The binder covered a patch of beta strands and adjoining loops on a bacterial DUF6504 domain-containing protein, a surface that mixed charged, aromatic and small side chains. All structures and binding effects described here were computed, and none was measured.

Target sequence: MTFETIDEPIEVITYFDKKQMKPIRFRWRDRAYRVAAINGIWYDIKGRNREYHFHVATRESGSFELIYDSGDFVWKLGRVCLDD

Starting antibody Fv: VH: QVQLVQSGAEVKKPGASVKVSCKASGYTSTFGQASWVRQAPGQGIEWMGWINLANGYANYAQKVQGRVTMTTDRSTSTAYMDLRSLRSDDTAVYYCARGYEASSPFDPDDQDMAVWGQGTTVTVSS VL: DVVMTQSPLSLPVTLGQPASISCRSSQSLEDEFIPEELNWFQQRPGQSPRRLIYKASNRDSGVPDRFSGSGSGTDFTLKISRVEAEDVGFYYCMQNQKDRFTFGGGTKVEIK

Computed backbone of the complex, before any changes:
């Protein structure tokens, strides 16, 4: 498995239901990606806020780590897996 | 240069299952997806599902959900479609299709179903 | 699922004349991030389908420039500027915008 750290802001279409929020689609460097599955969700404590991590598989591409900062209400791309 | 070769014709009885293979050559990366479609005699094209070749995630047409399983074997560059509980209306030519060789894992596939296999005839009769 | 409706179902044409095939989707294929993923396929008698157009208007490699695609939203068109004998066969639109792909019912092009 090959991982690369990106750490860049991204745009995410997010769905909120009565239990949780889910990233649905995101755009990175003018390319769009469809979330096919969410393989893991966890959070870290960042001061008084939480930073939520979503490990996602995409429809056509590999796997991505999407990170939501509950304090700033922004998303960023963390790590990407270039194979598997 | 890229090529998809499918397994040979099959004759089955109702209630049986069939597993069609689709071997790829000329691809160097593990990224991309494969789609399976079918075409009954004298009918149009019906999409059955796709499978992501890197991670094995699949999505199926509603009509065949629960009866179909798509898999991949990266060591042999072969995708498989397994259709169970066959009925006479499953008689069709089954095709696999893929995009061209992807240049990177970050390049969303905009070339779905550009390369097609030769087709596999499956006949379901009692 | 998105229903794709093609018209006409049968299109008799004269060699050298233009032909036009319409495809309408039951839902808009517009998206904030993803360009319309509408494709056109040709299936000659006895052959596997061949992709002609992807993303509504892009010709696939090796496709003659007499084929062109256009449209957006719910309405899409495939045009053949001058029909040749080799263009006989069935034509299908297909959307892969959504996770479940759907094909139109097909249009038979034949020389009259």
């Amino acid at each position: 498995m090959t991982f690369e750290t990106i750490d860049e802001p991204i745009e995410v279409i997010t769905y909120f239901d009565k239990k949780q929020m889910k990233p649905i689609r995101f755009r990175w460097r003018d390319r769009a990606y469809r979330v096919a599955a969410i393989n893991g969700i966890w959070y870290d404590i960042k001061g008084r806020n939480r930073e939520y991590h979503f490990h996602v598989a995409t429809r056509e591409s590999g796997s991505f780590e999407l990170i939501y900062d509950s304090g700033d209400f922004v998303w960023k791309l963390g790590r990407v897996c270039l194979d598997d | 240069q890229v090529q998809l070769v499918q397994s040979g014709a099959e004759v089955k009885k109702p209630g049986a299952s069939v597993k069609v293979s689709c071997k790829a050559s000329g691809y160097t990366s593990t990224f991309g997806q494969a789609s399976w479609v079918r075409q009954a005699p004298g009918q149009g094209i019906e999409w059955m599902g796709w499978i992501n070749l890197a991670n094995g995630y699949a999505n199926y047409a509603q009509k065949v959900q629960g009866r179909v399983t798509m898999t991949t074997d990266r060591s042999t560059s072969t995708a498989y479609m397994d259709l169970r509980s066959l009925r006479s209306d499953d008689t069709a030519v089954y095709y696999c299709a893929r995009g061209y060789e992807a240049s990177s894992p970050f390049d969303p596939d905009d070339q779905d179903m550009a390369v097609w296999g030769q087709g596999t005839t499956v006949t379901v009769s009692s | 699922d998105v229903v794709m409706t093609q018209s006409p179902l049968s299109l008799p044409v004269t060699l050298g004349q233009p032909a036009s095939i319409s495809c309408r989707s039951s839902q808009s294929l517009e998206d904030e991030f993803i360009p319309e993923e509408l494709n056109w396929f040709q299936q000659r008698p006895g052959q596997s389908p061949r992709r002609l157009i992807y993303k509504a208007s892009n010709r696939d490699s090796g496709v003659p420039d007499r084929f062109s695609g256009s449209g957006s939203g719910t309405d899409f068109t495939l045009k053949i500027s001058r029909v040749e004998a080799e263009d006989v066969g069935f034509y299908y639109c297909m959307q892969n915008q959504k996770d479940r792909f759907t094909f139109g019912g097909g249009t038979k092009v034949e020389i009259k």

H: and L: mark the binder's heavy and light chains, and residues without a prefix belong to the target. Numbering runs sequentially along each chain. The starting design, which could not be placed reliably on the target, was the first lead.

Candidate 1 combined H:N52->A in CDR-H2, H:F106->L in CDR-H3 and L:D99->A in CDR-L3. With these changes, the binder was predicted to hold the target less firmly. Its placement stayed uncertain, so contacts could not explain the loss.

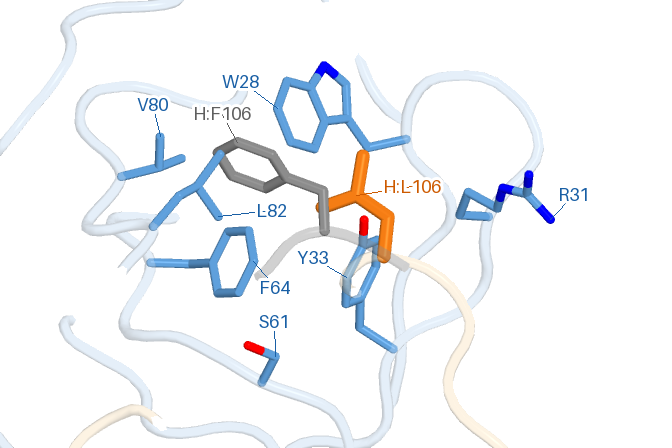
H:F106->L is shown with W28, Y33, V80 and L82, with the old side chain gray, the new one orange and target residues blue. These views use one predicted model apiece and draw its polar contacts as dashes; the text goes by what most predictions agree on, which may be fewer bonds.

Candidate 2 made H:F31->N in CDR-H1 and L:D31->W in CDR-L1. In this binder, the pair reduced predicted binding, again without a dependable pose.

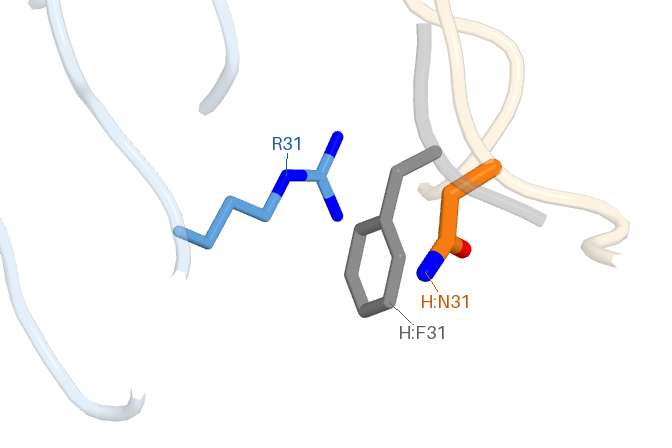
H:F31->N is shown with R31, the old binder overlaid on the new pose.

Candidate 3 tried two aromatic replacements, H:F31->Y and, in CDR-H3, H:P105->F. Introducing them was expected to lower binding, and no contacts could be trusted.

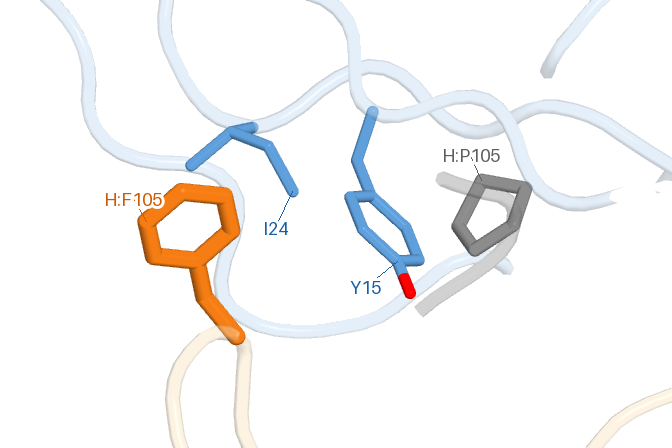
H:P105->F is shown with Y15 and I24, the old binder overlaid on the new pose.

Candidate 4 carried H:Y57->F in CDR-H2, L:D31->E, and L:N96->L in CDR-L3. With these, the modelled binder held less firmly, and its position remained unresolved.

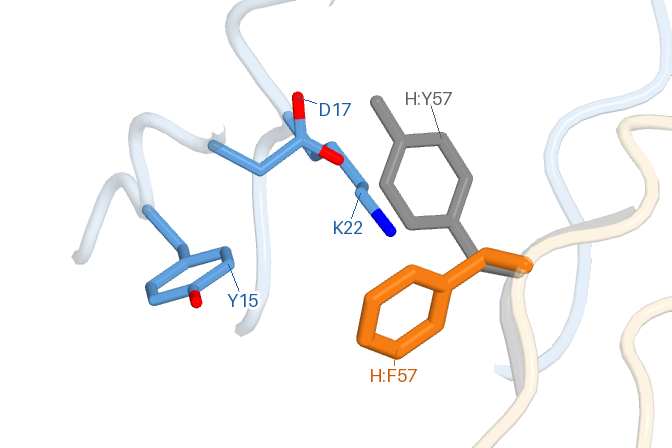
H:Y57->F is shown with Y15, D17 and K22, the old binder overlaid on the new pose.

Candidate 5 paired H:G32->N in CDR-H1 with H:P105->E. The changes reduced computed binding, with no reliable structure to suggest why.

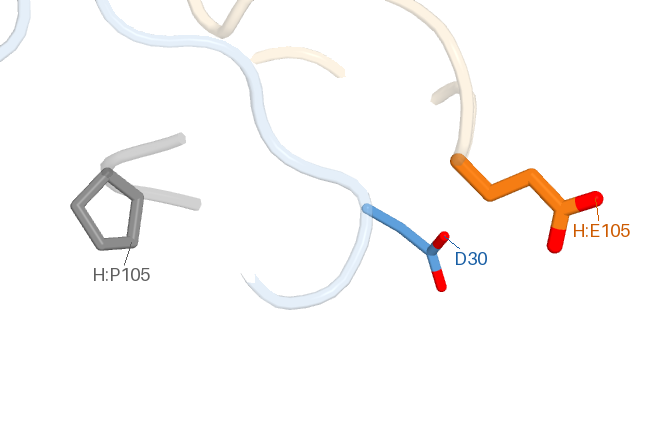
H:P105->E is shown with D30, the old binder overlaid on the new pose.

Candidate 6 made H:F106->N and L:D31->K. Introducing them was predicted to lower binding. The pose was still unsettled, and the starting design remained the current lead.

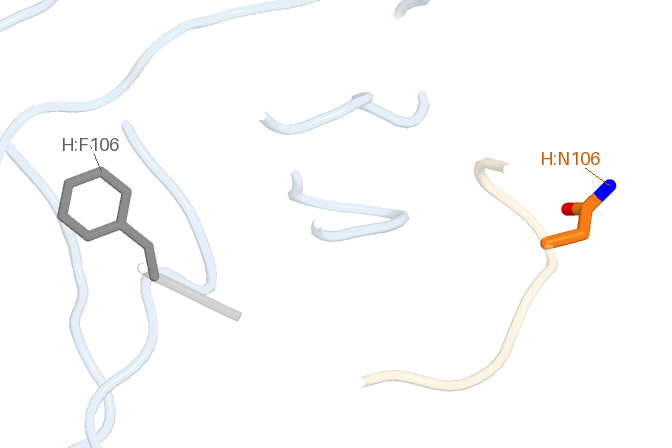
H:F106->N is shown with the old binder overlaid on the new pose.

Candidate 7 joined H:F31->Y with H:D109->N in CDR-H3. With both, the binder was predicted to hold the target more firmly, and it became the current lead. A credible pose emerged, in which H:Y31 grazed L82 and H:N109 formed a backbone-to-backbone hydrogen bond with E60. Removing a negative charge beside E60 may have eased repulsion, although neither change was tested alone.

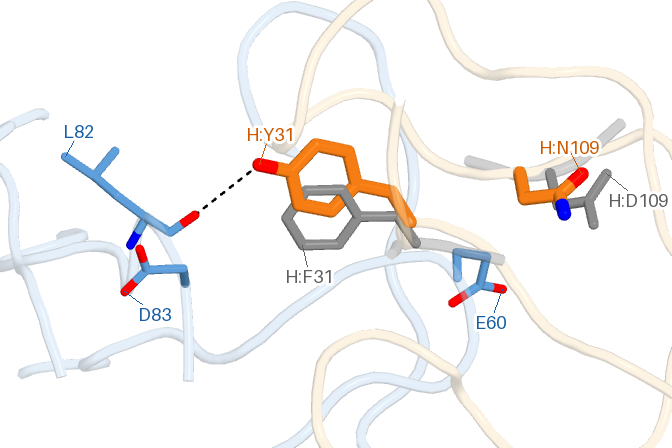
H:F31->Y and H:D109->N are shown with E60, L82 and D83.

Candidate 8 made H:Y31->T and L:D31->E, where the tyrosine had grazed L82 and the aspartate had formed a salt bridge with R25. The pair sharply reduced predicted binding and was dropped. The binder lost its defined placement, leaving the cause unclear.

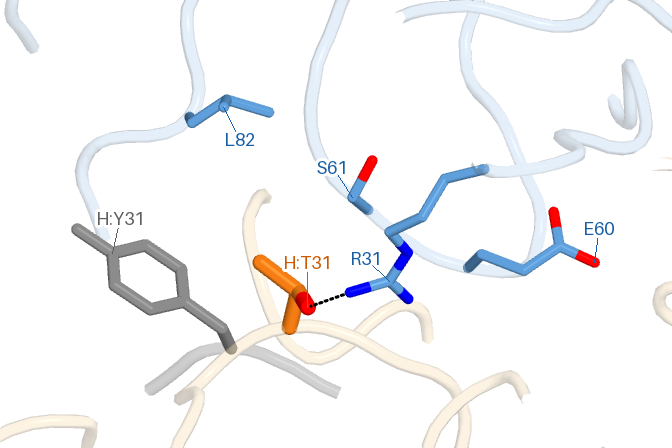
H:Y31->T is shown with R31, E60, S61 and L82.

Candidate 9 combined H:Q33->L in CDR-H1, H:F106->R and L:D31->E. H:Q33 had brushed R59, H:F106 had rested against W28, V80 and L82, and L:D31 had paired with R25. Introducing all three was expected to raise binding, and this became the current lead.

H:L33 now lay against R59 and E60. H:R106 kept the W28 contact and a backbone hydrogen bond to Y33, though it sat near the like-charged R29. L:E31 leaned on R25, while L:E32 gained contact with I13 and a backbone hydrogen bond to R25. These additions may have outweighed the contacts lost between CDR-H3 and E60 and between L:F33 and R25, but no single change could be credited.

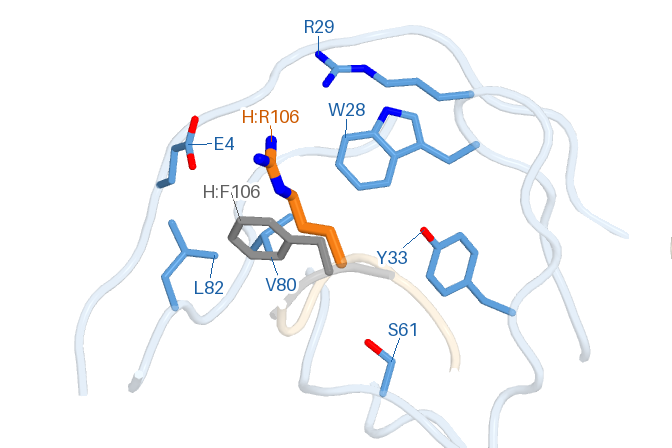
H:F106->R is shown with E4, W28, R29, Y33, V80 and L82.

Candidate 10 made H:N52->T and H:Y57->V. H:N52 had hydrogen-bonded to the backbone of T58, R59 and S61, and H:Y57 had covered A36 and A37 while bonding to the A36 backbone. With these changes, the binder was predicted to hold far more firmly, and both were carried forward.

H:T52 only skimmed A36, T58 and R59, and H:V57 still covered both alanines. Nearby, H:N55 gained contact with A57 and a hydrogen bond to S63. The backbone bond to Y33 passed from H:R106 to H:P105, and H:D112 no longer sat close to the like-charged E60. The smaller side chains perhaps let the loops settle into a better fit, despite the hydrogen bonds given up.

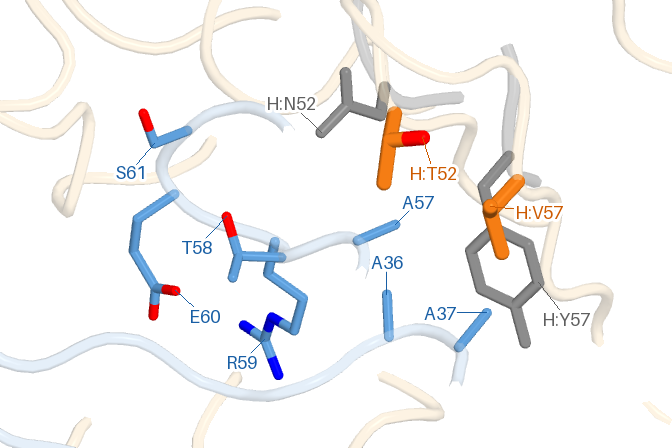
H:Y57->V and H:N52->T are shown with A36, A37, T58, R59 and S61.

Candidate 11 introduced H:N55->E and L:N96->D. H:N55 had engaged A57 and S63, and L:N96 had made backbone hydrogen bonds to R34 and R59. In this binder, the two acids reduced computed binding and were not kept. L:D96 preserved its bonds, whereas H:E55 still met A57 but lost the bond to S63, a plausible source of the decline.

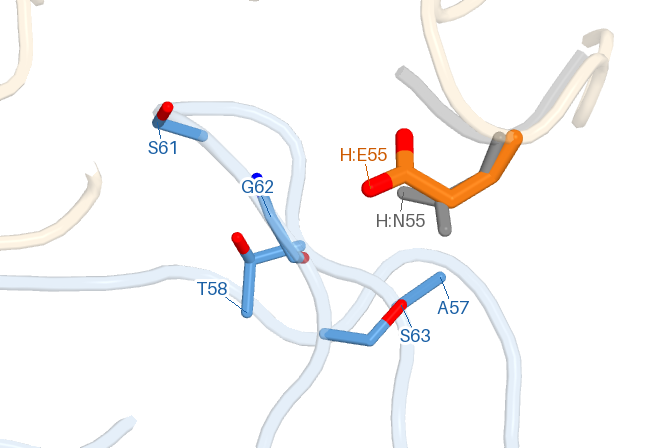
H:N55->E is shown with A57, S61, G62 and S63.

Candidate 12 made H:G32->Q and H:T52->S. The glycine had lightly touched R59, E60 and S61, and the threonine A36, T58 and R59. Introducing the pair was predicted to lower binding greatly, so the current lead stood. No trustworthy pose remained. Glutamine might have crowded the target loop, or threonine's methyl might have supported CDR-H2, but contacts could confirm neither idea.

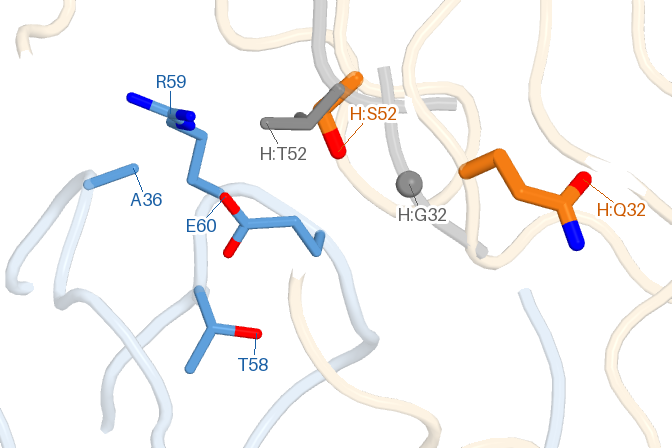
H:T52->S and H:G32->Q are shown with A36, T58, R59 and E60.

Candidate 13 carried H:P105->E and, in CDR-L3, L:Q97->E. The proline had sat against V80 with its backbone bonded to Y33, and the glutamine's backbone had bonded to R34. With the two glutamates, the modelled binder held far less firmly and was set aside. H:E105 only brushed R31, L:E97 barely reached R34 and R59, and H:R106 lost both W28 and a salt bridge it had made with E4. New backbone bonds to R31, A32 and E60 suggested that the loops had shifted into a less favorable arrangement.

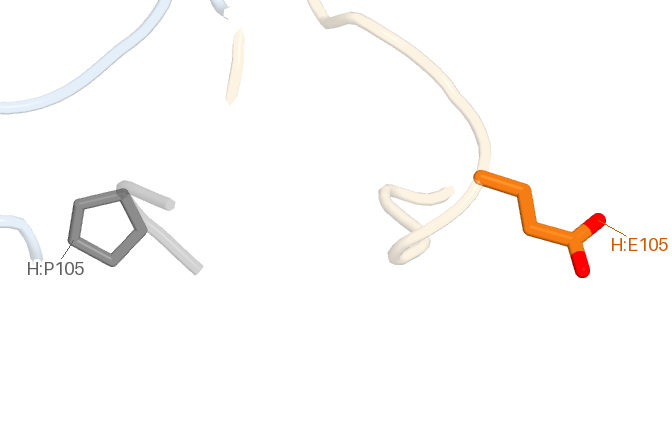
H:P105->E is shown with the old binder overlaid on the new pose.

Candidate 14 combined H:Y31->I, H:P108->G in CDR-H3, and L:E31->I. H:Y31 had lain against S61 and G62, H:P108 against R31, Y33 and E60, and L:E31 against R25. The set strongly reduced predicted binding and was discarded. L:I31 still met R25, but H:I31 and H:G108 made only glancing contacts. H:P105 lost Y33 and V80, and H:R106 traded its E4 salt bridge for a backbone bond to R31. Lost packing and a more flexible CDR-H3 were likely contributors.

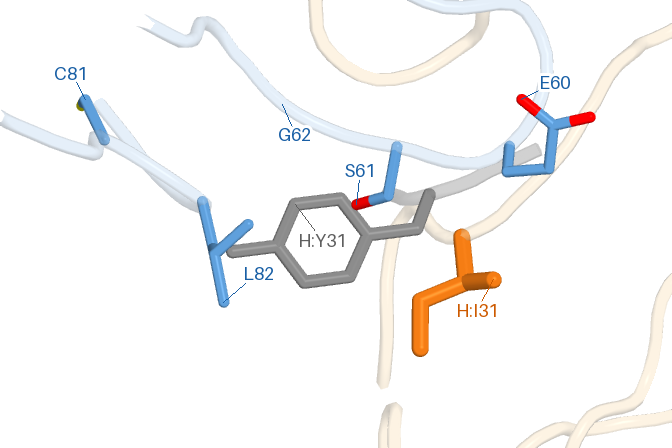
H:Y31->I is shown with E60, S61, G62 and L82.

Candidate 15 made H:L33->Y and, in CDR-H3, H:D110->N. The leucine had pressed against R59, and the aspartate had just reached E60. Introducing them was expected to lower binding steeply, and neither was kept. H:Y33 still met R59 and L:E37 gained a salt bridge to it, but H:N110 had no stable contact, H:Y31 lost G62, and H:P105 lost Y33 and V80. The bulkier ring may have displaced neighboring loops, although its effect was not isolated.

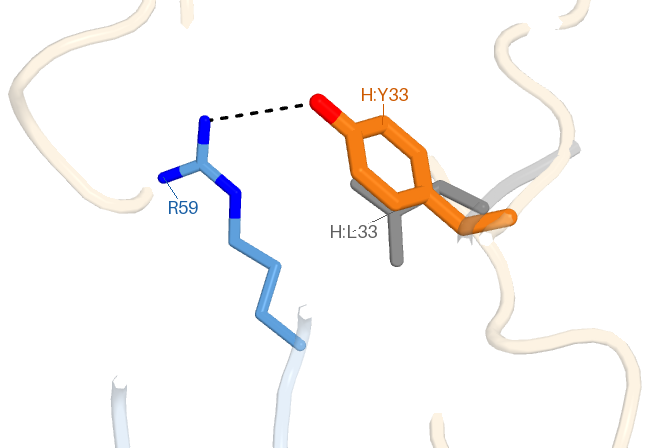
H:L33->Y is shown with R59.

The best design overall was candidate 10, with a confidently modelled interface and far better predicted binding than the start. It carried H:F31->Y, H:Q33->L, H:N52->T, H:Y57->V, H:F106->R, H:D109->N and L:D31->E.

Final sequence: VH: QVQLVQSGAEVKKPGASVKVSCKASGYTSTYGLASWVRQAPGQGIEWMGWITLANGVANYAQKVQGRVTMTTDRSTSTAYMDLRSLRSDDTAVYYCARGYEASSPRDPNDQDMAVWGQGTTVTVSS VL: DVVMTQSPLSLPVTLGQPASISCRSSQSLEEEFIPEELNWFQQRPGQSPRRLIYKASNRDSGVPDRFSGSGSGTDFTLKISRVEAEDVGFYYCMQNQKDRFTFGGGTKVEIK

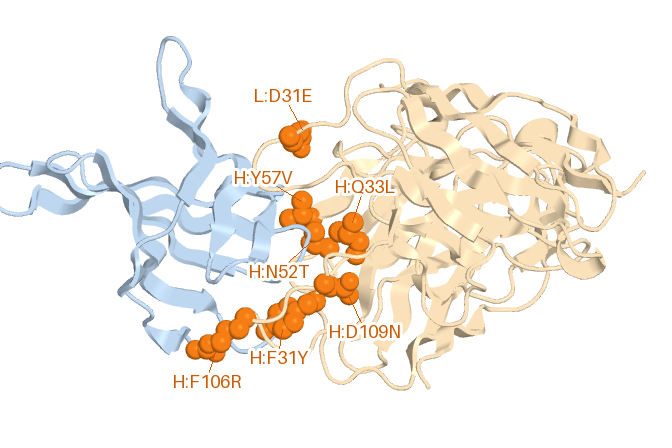
The final complex is shown with the target pale blue, the binder pale orange and side chains that differ from the start as orange spheres.

The predictions favored a binder that met this target's arginines with both acids and nonpolar packing. R59 was central, surrounded by H:L33, H:W50 and L:F101 and paired with H:D112 and L:D99. Further salt bridges joined H:D107 to R31, L:E32 to R25 and L:E37 to R34, while H:R106 and the framework residue H:R74 answered E4 and D84. The aromatic L:F33 covered the strands around I13 and F26.

The favored heavy chain also placed a tyrosine at H:31 against S61 and G62, compact branched residues at H:52 and H:57 near A36, and neutral asparagines at H:55 by S63 and H:109 by E60. Prolines at H:105 and H:108 flanked Y33. Because changes always came in groups, the cautions were tentative: the predictions disfavored replacing those prolines, enlarging H:G32 or H:L33, shrinking H:Y31, and adding acids at H:55, L:96 or L:97, where neutral residues already made hydrogen bonds.